# Editing a minibinder against a ubiquitin-like domain

The target is a ubiquitin-like domain-containing protein from Streblomastix strix, and the sequence used here may be just one domain of it. The site in question takes in the start of the chain, a nearby strand, and the loop and helix that follow that strand.

Target sequence: MKALNLGVKVNQRQTQFNLLVVQNMEVKYLRTRIAAQLDASPDQIYLTFQKKEVSDKNRDGQDNTLLDYNIRGNCWVQAQVVEAEGLKL

Starting binder, 69 residues: PMKMEVVLMVAELLERIIGEPPLEFADEVLDEANRFARQNPGLSLRQLRPIFSRMIRKMWPEFQRRMAQ

Predicted starting complex, target first:
């Protein structure tokens, strides 16, 4: 089991924090944890990594993991809290 | 296979009890917690939480001693 310290940079609030995660964690759980930290709904969290949107599911409807996006140890994801309508996850 | 609910709970407990645990320690705890949960499939998350909390608190000083050598 490979644990990671994942940096989360929140552009709107000019804040950052770390989360303890694992490589095979599904993106939907990461989104939920980030939302909890920011006192927001998961559908308000827009995530990017290396300029790509980080989505809960791929085109075949399968759950994406952090490894599917090459999110490995000691890296940063960008988070943005968006208003109403939610994001396509 | 480890249930993600167990992983999330263990990660929360590690952060609560230790703050920023060394990744090697987190790996050891996750592996042991996974083994325990597999051997005890009838236990709920509510029942597992105090068990894993005690596990972390026991394992942490043992890990610290190993690293001090």

On the target, the site comprises loop residues Met1, Lys2, Ala3, Val22, Asn24, Met25 and Glu26, strand residues Leu4, Asn5, Leu19, Leu20 and Val21, and helix residues Tyr29 and Arg33. Every structure and verdict here comes from computation, and none from measured binding. Each design is made from, and compared with, the best one so far, called the incumbent. Edits always refer to the binder.

## Design 1: p.Met2Ser

Problem: Binder Met2 lies in a loop at the start of the chain. The starting binder cannot be placed reliably on the target, so no contacts can be assigned to it. What happens when this long, greasy side chain becomes a small, polar serine?

Solution: The modelled interface improves, and p.Met2Ser becomes the incumbent. Ser2 makes no consistent contact with the target, so the contacts do not explain the gain.

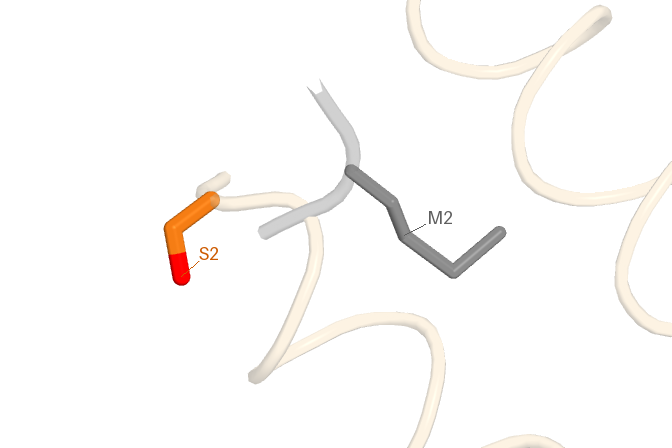
The p.Met2Ser edit, with the old binder laid onto the new pose, the old side chain gray and the new one orange; target residues, blue in these close-ups, are too distant to appear. Only one of the repeated predictions is pictured each time, with dashes for its possible hydrogen bonds; the text follows the consensus of the predictions, so the two can differ.

## Design 2: p.Gln39Glu

Problem: Gln39, in the binder's second helix, has no stable partner on the target. Does a negative charge of similar shape make a difference?

Solution: Predicted binding is essentially unchanged, and the incumbent stays. Glu39 also finds no regular partner, which probably explains why its charge matters so little.

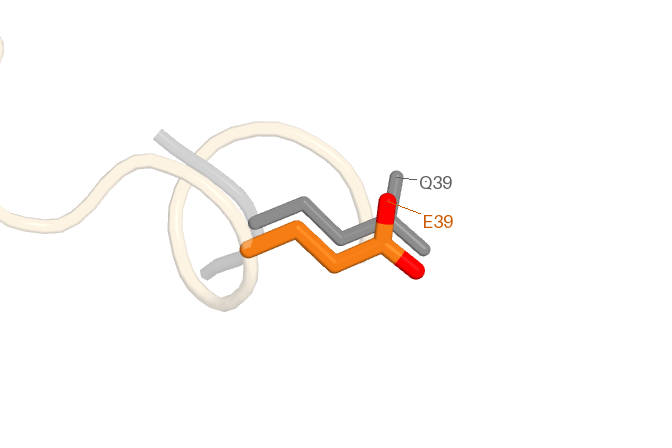
The p.Gln39Glu edit, with no target residue near enough to draw.

## Design 3: p.Ala26Lys

Problem: Ala26, in the binder's second helix, rests against target Leu20. How does a long, positively charged lysine fare here?

Solution: It underperforms in silico by a wide margin, and the binder no longer has a dependable placement. Alanine's methyl group probably fits a tight, nonpolar space beside Leu20, where lysine would bring both excess bulk and a charge that needs water.

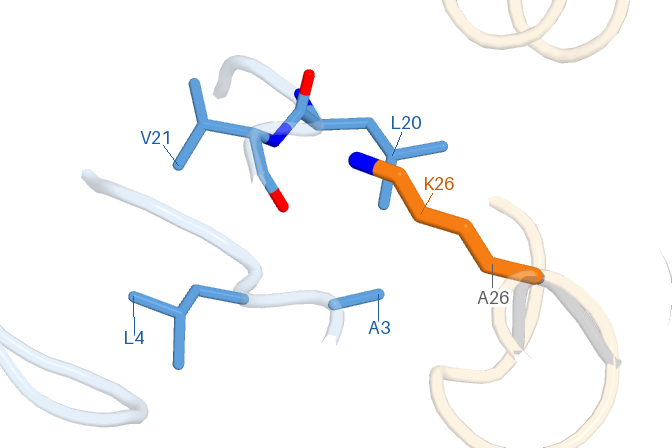
The p.Ala26Lys variant laid onto the earlier design's pose, with target Ala3, Leu4, Leu20 and Val21.

## Design 4: p.Asp27Ser

Problem: Asp27, in the binder's second helix, forms a hydrogen bond with the backbone of target Ala3. What follows if a neutral hydroxyl replaces its carboxylate?

Solution: Predicted binding is stronger, and the edit joins p.Met2Ser in the incumbent. Ser27 hydrogen-bonds to the backbone of both target Met1 and Ala3, while binder Met4 gains contact with target Asn24. Serine can donate as well as accept a hydrogen bond, and it may sit against this backbone more easily than a charged group does.

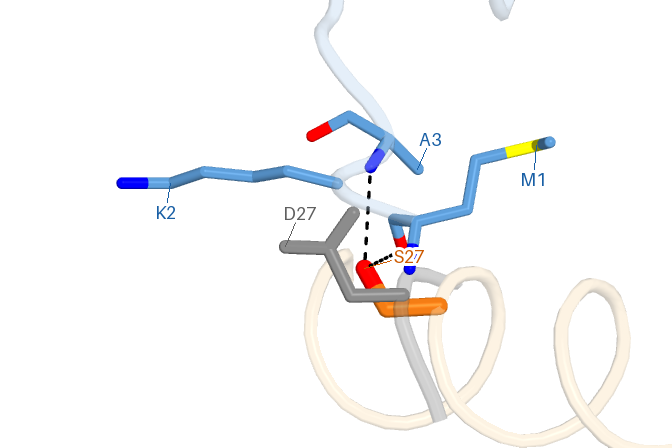
The p.Asp27Ser edit beside target Met1, Lys2 and Ala3.

## Design 5: p.Leu23Ile

Problem: Leu23, in the binder's second helix, lies against target Ala3, Leu4 and Asn5. Isoleucine has the same atoms but branches nearer the backbone. Does that matter?

Solution: The modelled interface deteriorates, so leucine stays. Ile23 keeps Leu4 and Asn5 but loses Ala3. Since both side chains are similarly hydrophobic, shape is the likely cause.

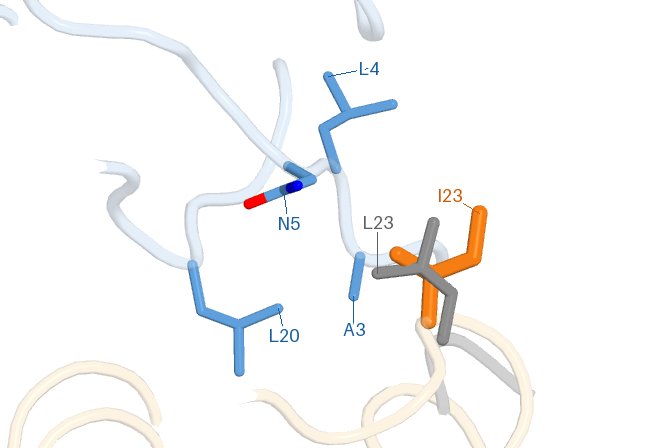
The p.Leu23Ile edit with target Ala3, Leu4, Asn5 and Leu20.

## Design 6: p.Leu23Phe

Problem: Binder Leu23 still meets target Ala3, Leu4 and Asn5. What does a larger, aromatic side chain do in its place?

Solution: Predicted binding is much weaker, and the way the two chains meet becomes uncertain. The rigid ring may not fit the surface that leucine covers. Together with the isoleucine result, this suggests that hydrophobicity alone is insufficient here.

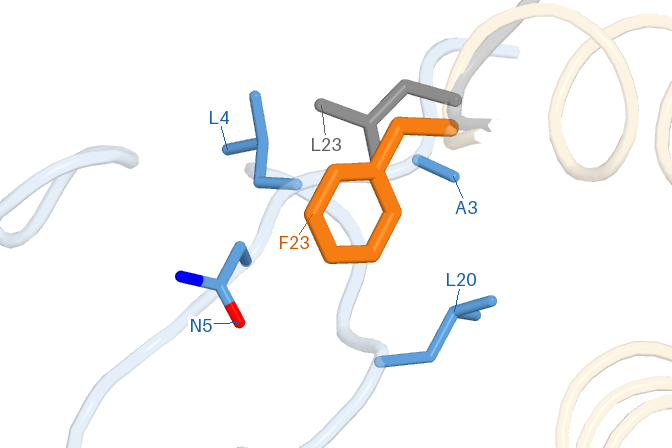
The p.Leu23Phe edit near target Ala3, Leu4, Asn5 and Leu20.

## Design 7: p.Leu30Ser

Problem: Leu30, farther along the binder's second helix, nestles against target Met1 and Ala3. How does serine do at this position?

Solution: The modelled interface deteriorates sharply, leaving no trustworthy arrangement of the complex. Serine is short and polar, and presumably cannot supply leucine's close, nonpolar fit against the start of the target chain.

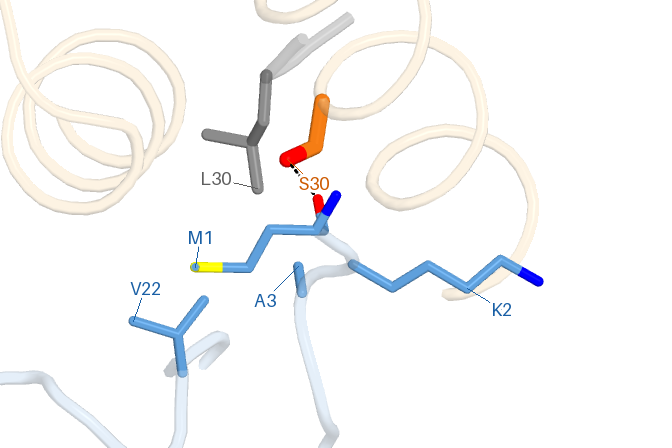
The p.Leu30Ser edit with target Met1, Lys2, Ala3 and Val22.

## Design 8: p.Leu30Thr

Problem: Threonine offers a methyl group alongside its hydroxyl. What happens when it takes over from binder Leu30, against target Met1 and Ala3?

Solution: This design falls far short of the incumbent in silico, and its position on the target is unresolved. The methyl group apparently cannot stand in for leucine's longer branch, and threonine also tends to favor helices less.

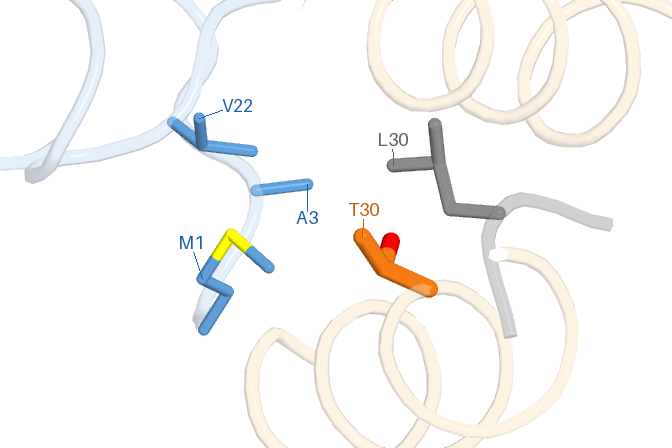
The p.Leu30Thr edit with target Met1, Ala3 and Val22.

## Design 9: p.Ala11Phe/p.Asn34Leu

Problem: Ala11, in the binder's first helix, contacts target Leu20. Asn34, in the second helix, only grazes target Met1. What comes of making both larger and more hydrophobic?

Solution: The pair outperforms the incumbent in silico by a large margin, and both edits are carried forward. Phe11 spreads across target Ala3, Leu20, Val21, Val22 and Met25, and Leu34 settles against target Met1. Binder Pro21 gains contact with target Leu20, although binder Leu23 loses target Ala3 and binder Ser27 loses its hydrogen bond to target Met1.

Covering more nonpolar surface probably outweighs those losses. Because the edits arrive together, neither can be given the credit alone.

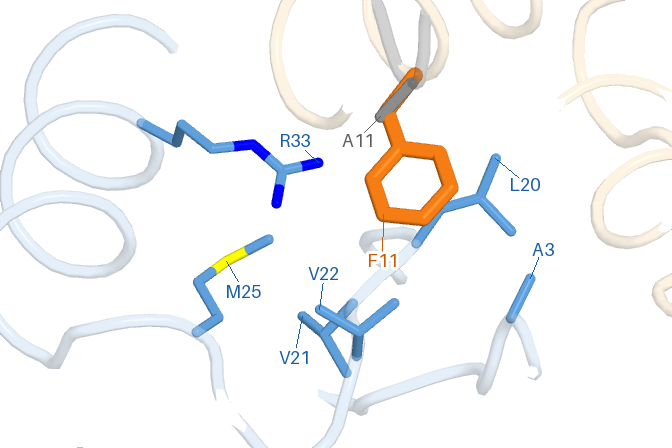
The p.Ala11Phe edit with target Ala3, Leu20, Val21, Val22, Met25 and Arg33.

## Design 10: p.Leu14Met

Problem: Leu14, in the binder's first helix, leans on target Leu20. What is the effect of an unbranched, more flexible methionine?

Solution: The modelled interface holds about level, and the incumbent keeps Leu14. Met14 only brushes Leu20, which suggests that close packing from this position is not critical.

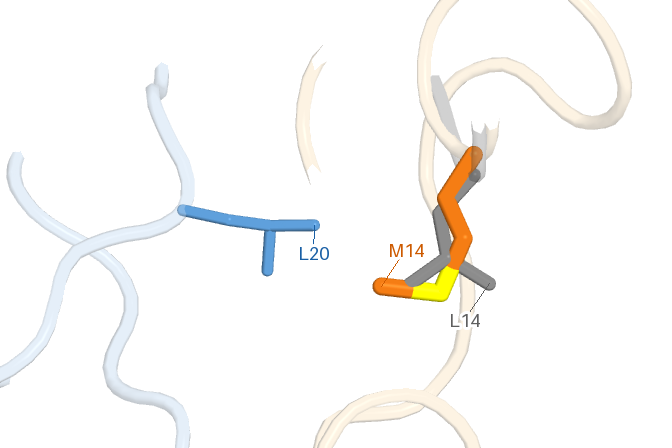
The p.Leu14Met edit beside target Leu20.

## Design 11: p.Leu23Phe

Problem: With Phe11 and Leu34 in the binder, Leu23 now contacts target Leu4 and Asn5. How does phenylalanine fare in this new setting?

Solution: Once again, predicted binding is far weaker. Phe23 makes only glancing contact with target Ala3 and Leu20, giving up Leu4 and Asn5, and binder Pro21 comes away from Leu20. The ring seems unable to take leucine's place along the strand in either setting.

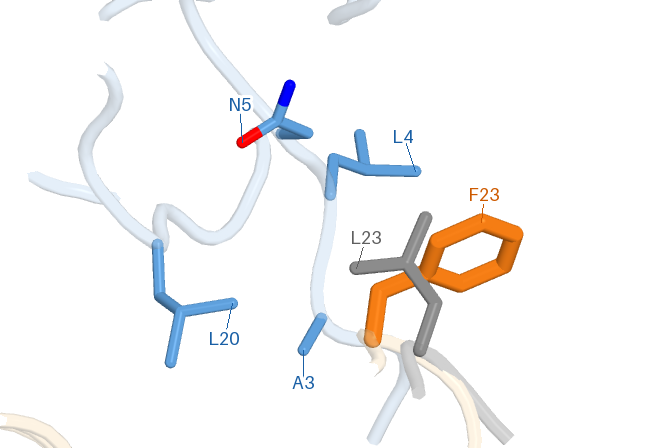
The p.Leu23Phe edit among target Ala3, Leu4, Asn5 and Leu20.

## Design 12: p.Ala26Pro/p.Ser27Val

Problem: In the binder's second helix, Ala26 touches target Leu20, and Ser27 hydrogen-bonds to the backbone of target Ala3. What do proline and valine do together?

Solution: The design underperforms heavily in silico, with no reliable binding geometry. Proline lacks the backbone NH used in helical hydrogen bonding and may distort the helix, while valine has no hydroxyl to offer Ala3. Either edit, or both, could be responsible.

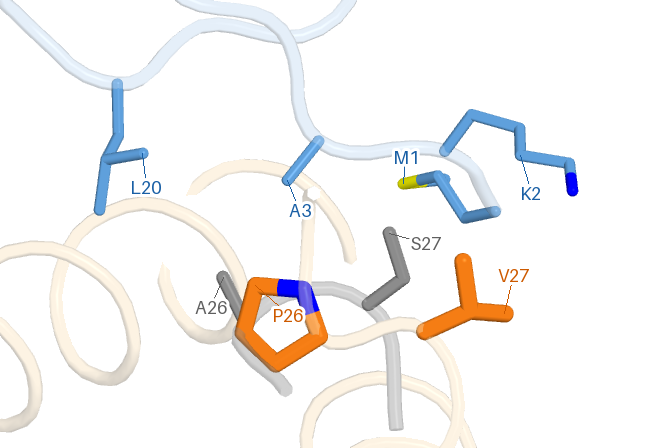
The p.Ala26Pro/p.Ser27Val variant laid onto the earlier design's pose, with target Met1, Lys2, Ala3 and Leu20.

## Design 13: p.Leu30Met

Problem: In the incumbent, binder Leu30 sits against target Met1. How does methionine, also hydrophobic and similar in size, compare?

Solution: Predicted binding is markedly weaker. Met30 still lies against Met1, so the contacts do not account for the drop. Leucine's branched, less flexible shape may matter as well as its nonpolar character.

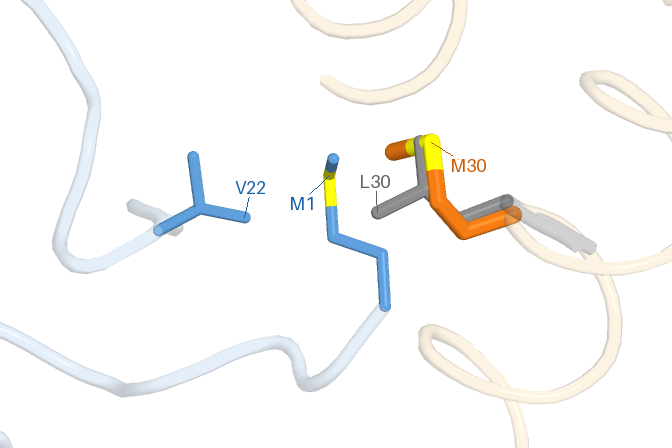
The p.Leu30Met edit with target Met1 and Val22.

## Design 14: p.Val7Asp

Problem: Val7, in the binder's first helix, presses against target Val22. What happens with aspartate, which is close in size but charged?

Solution: The modelled interface deteriorates severely. Asp7 scarcely reaches Val22, binder Met4 loses that residue too, and binder Leu34 parts from target Met1. Binder Leu30 picks up target Ala3, which does not compensate. A carboxylate is costly to bury beside a nonpolar side chain, and it probably unsettles the surrounding packing.

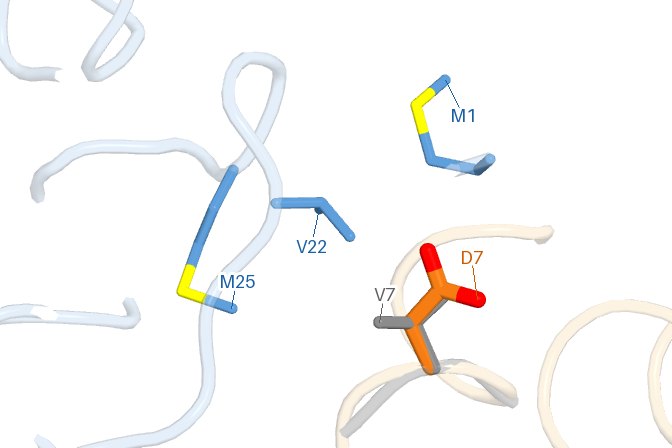
The p.Val7Asp edit with target Met1, Val22 and Met25.

## Design 15: p.Leu30Asp

Problem: Binder Leu30 makes nonpolar contact with target Met1. What does aspartate, of similar outline but able to accept hydrogen bonds, do there?

Solution: It greatly underperforms leucine in silico. Asp30 does hydrogen-bond to the backbone of target Met1, and binder Leu23 regains target Ala3. However, binder Val7 loses target Val22 and binder Leu34 loses target Met1. The new bond seems a poor trade for that packing, and, like serine, threonine and methionine, aspartate lacks leucine's combination of branching and nonpolar bulk.

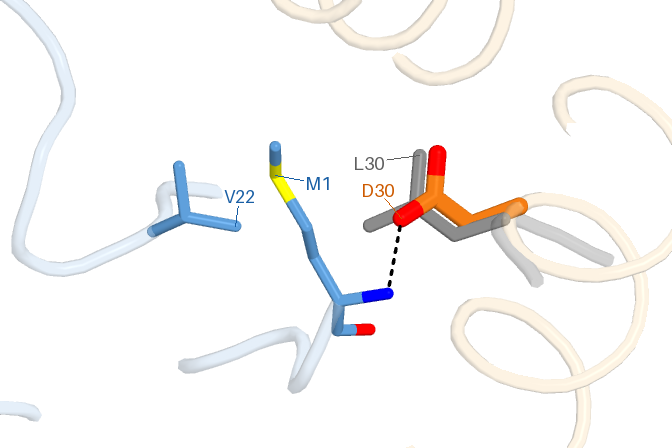
The p.Leu30Asp edit with target Met1 and Val22.

## Design 16: p.Phe11Met

Problem: Binder Phe11 covers target Ala3, Leu20, Val21, Val22 and Met25. What changes when a flexible methionine replaces the ring?

Solution: Predicted binding is weaker, and Phe11 stays. Met11 retains only Leu20 and Val21. Binder Met4 loses target Val22 and binder Pro21 loses target Leu20, though binder Leu23 recovers target Ala3. With Leu34 present in both designs, the comparison supports a contribution from the ring itself, whose broad face probably covers this patch better than a slender chain.

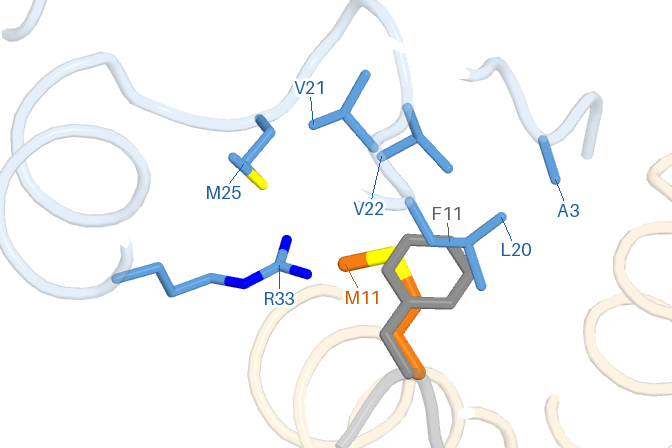
The p.Phe11Met edit with target Ala3, Leu20, Val21, Val22, Met25 and Arg33.

## What this target wants from a binder

The best design overall is design 9, carrying p.Met2Ser/p.Ala11Phe/p.Asp27Ser/p.Asn34Leu. It far outperforms the starting binder in silico, and its interface is modelled with confidence.

Final binder: PSKMEVVLMVFELLERIIGEPPLEFASEVLDEALRFARQNPGLSLRQLRPIFSRMIRKMWPEFQRRMAQ

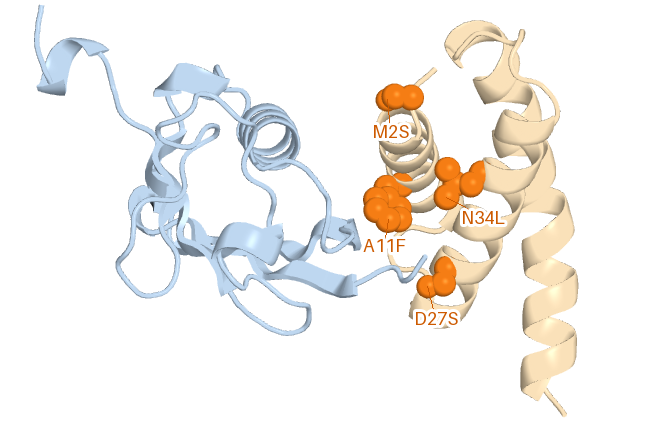
The whole final complex, with the target pale blue, the binder pale orange and the side chains that differ from the start as orange spheres.

The predictions favor a mostly nonpolar face built from two helices. On the binder's first helix, they favor an aromatic ring at position 11, spanning target Ala3, Leu20 to Val22 and Met25, and a nonpolar valine at position 7 against target Val22. Binder Met4 and Leu8 extend this face to target Met25 and Tyr29. Binder Leu14 and loop residue Pro21 meet target Leu20, with methionine tolerated at position 14.

On the second helix, the predictions favor leucine at position 23 against target Leu4 and Asn5, a small alanine at 26 against target Leu20, and leucine at 30 against target Met1. Binder Leu34 also covers Met1, though its benefit is never tested alone.

The modelled polar contacts mostly reach the target's backbone: binder Ser27, favored over aspartate, bonds to Ala3, binder Asp31 to Met1, and binder Glu15 to Leu20. Glu15 also forms a salt bridge with target Arg33. Glu15 and Asp31 are never edited, so their importance is unknown.

The predictions argue against charge at binder positions 7, 26 and 30, small polar residues at 30, and proline at 26 combined with valine at 27. They also disfavor the hydrophobic swaps tried at 11, 23 and 30, where the shape of the side chain appears to count as much as its greasiness.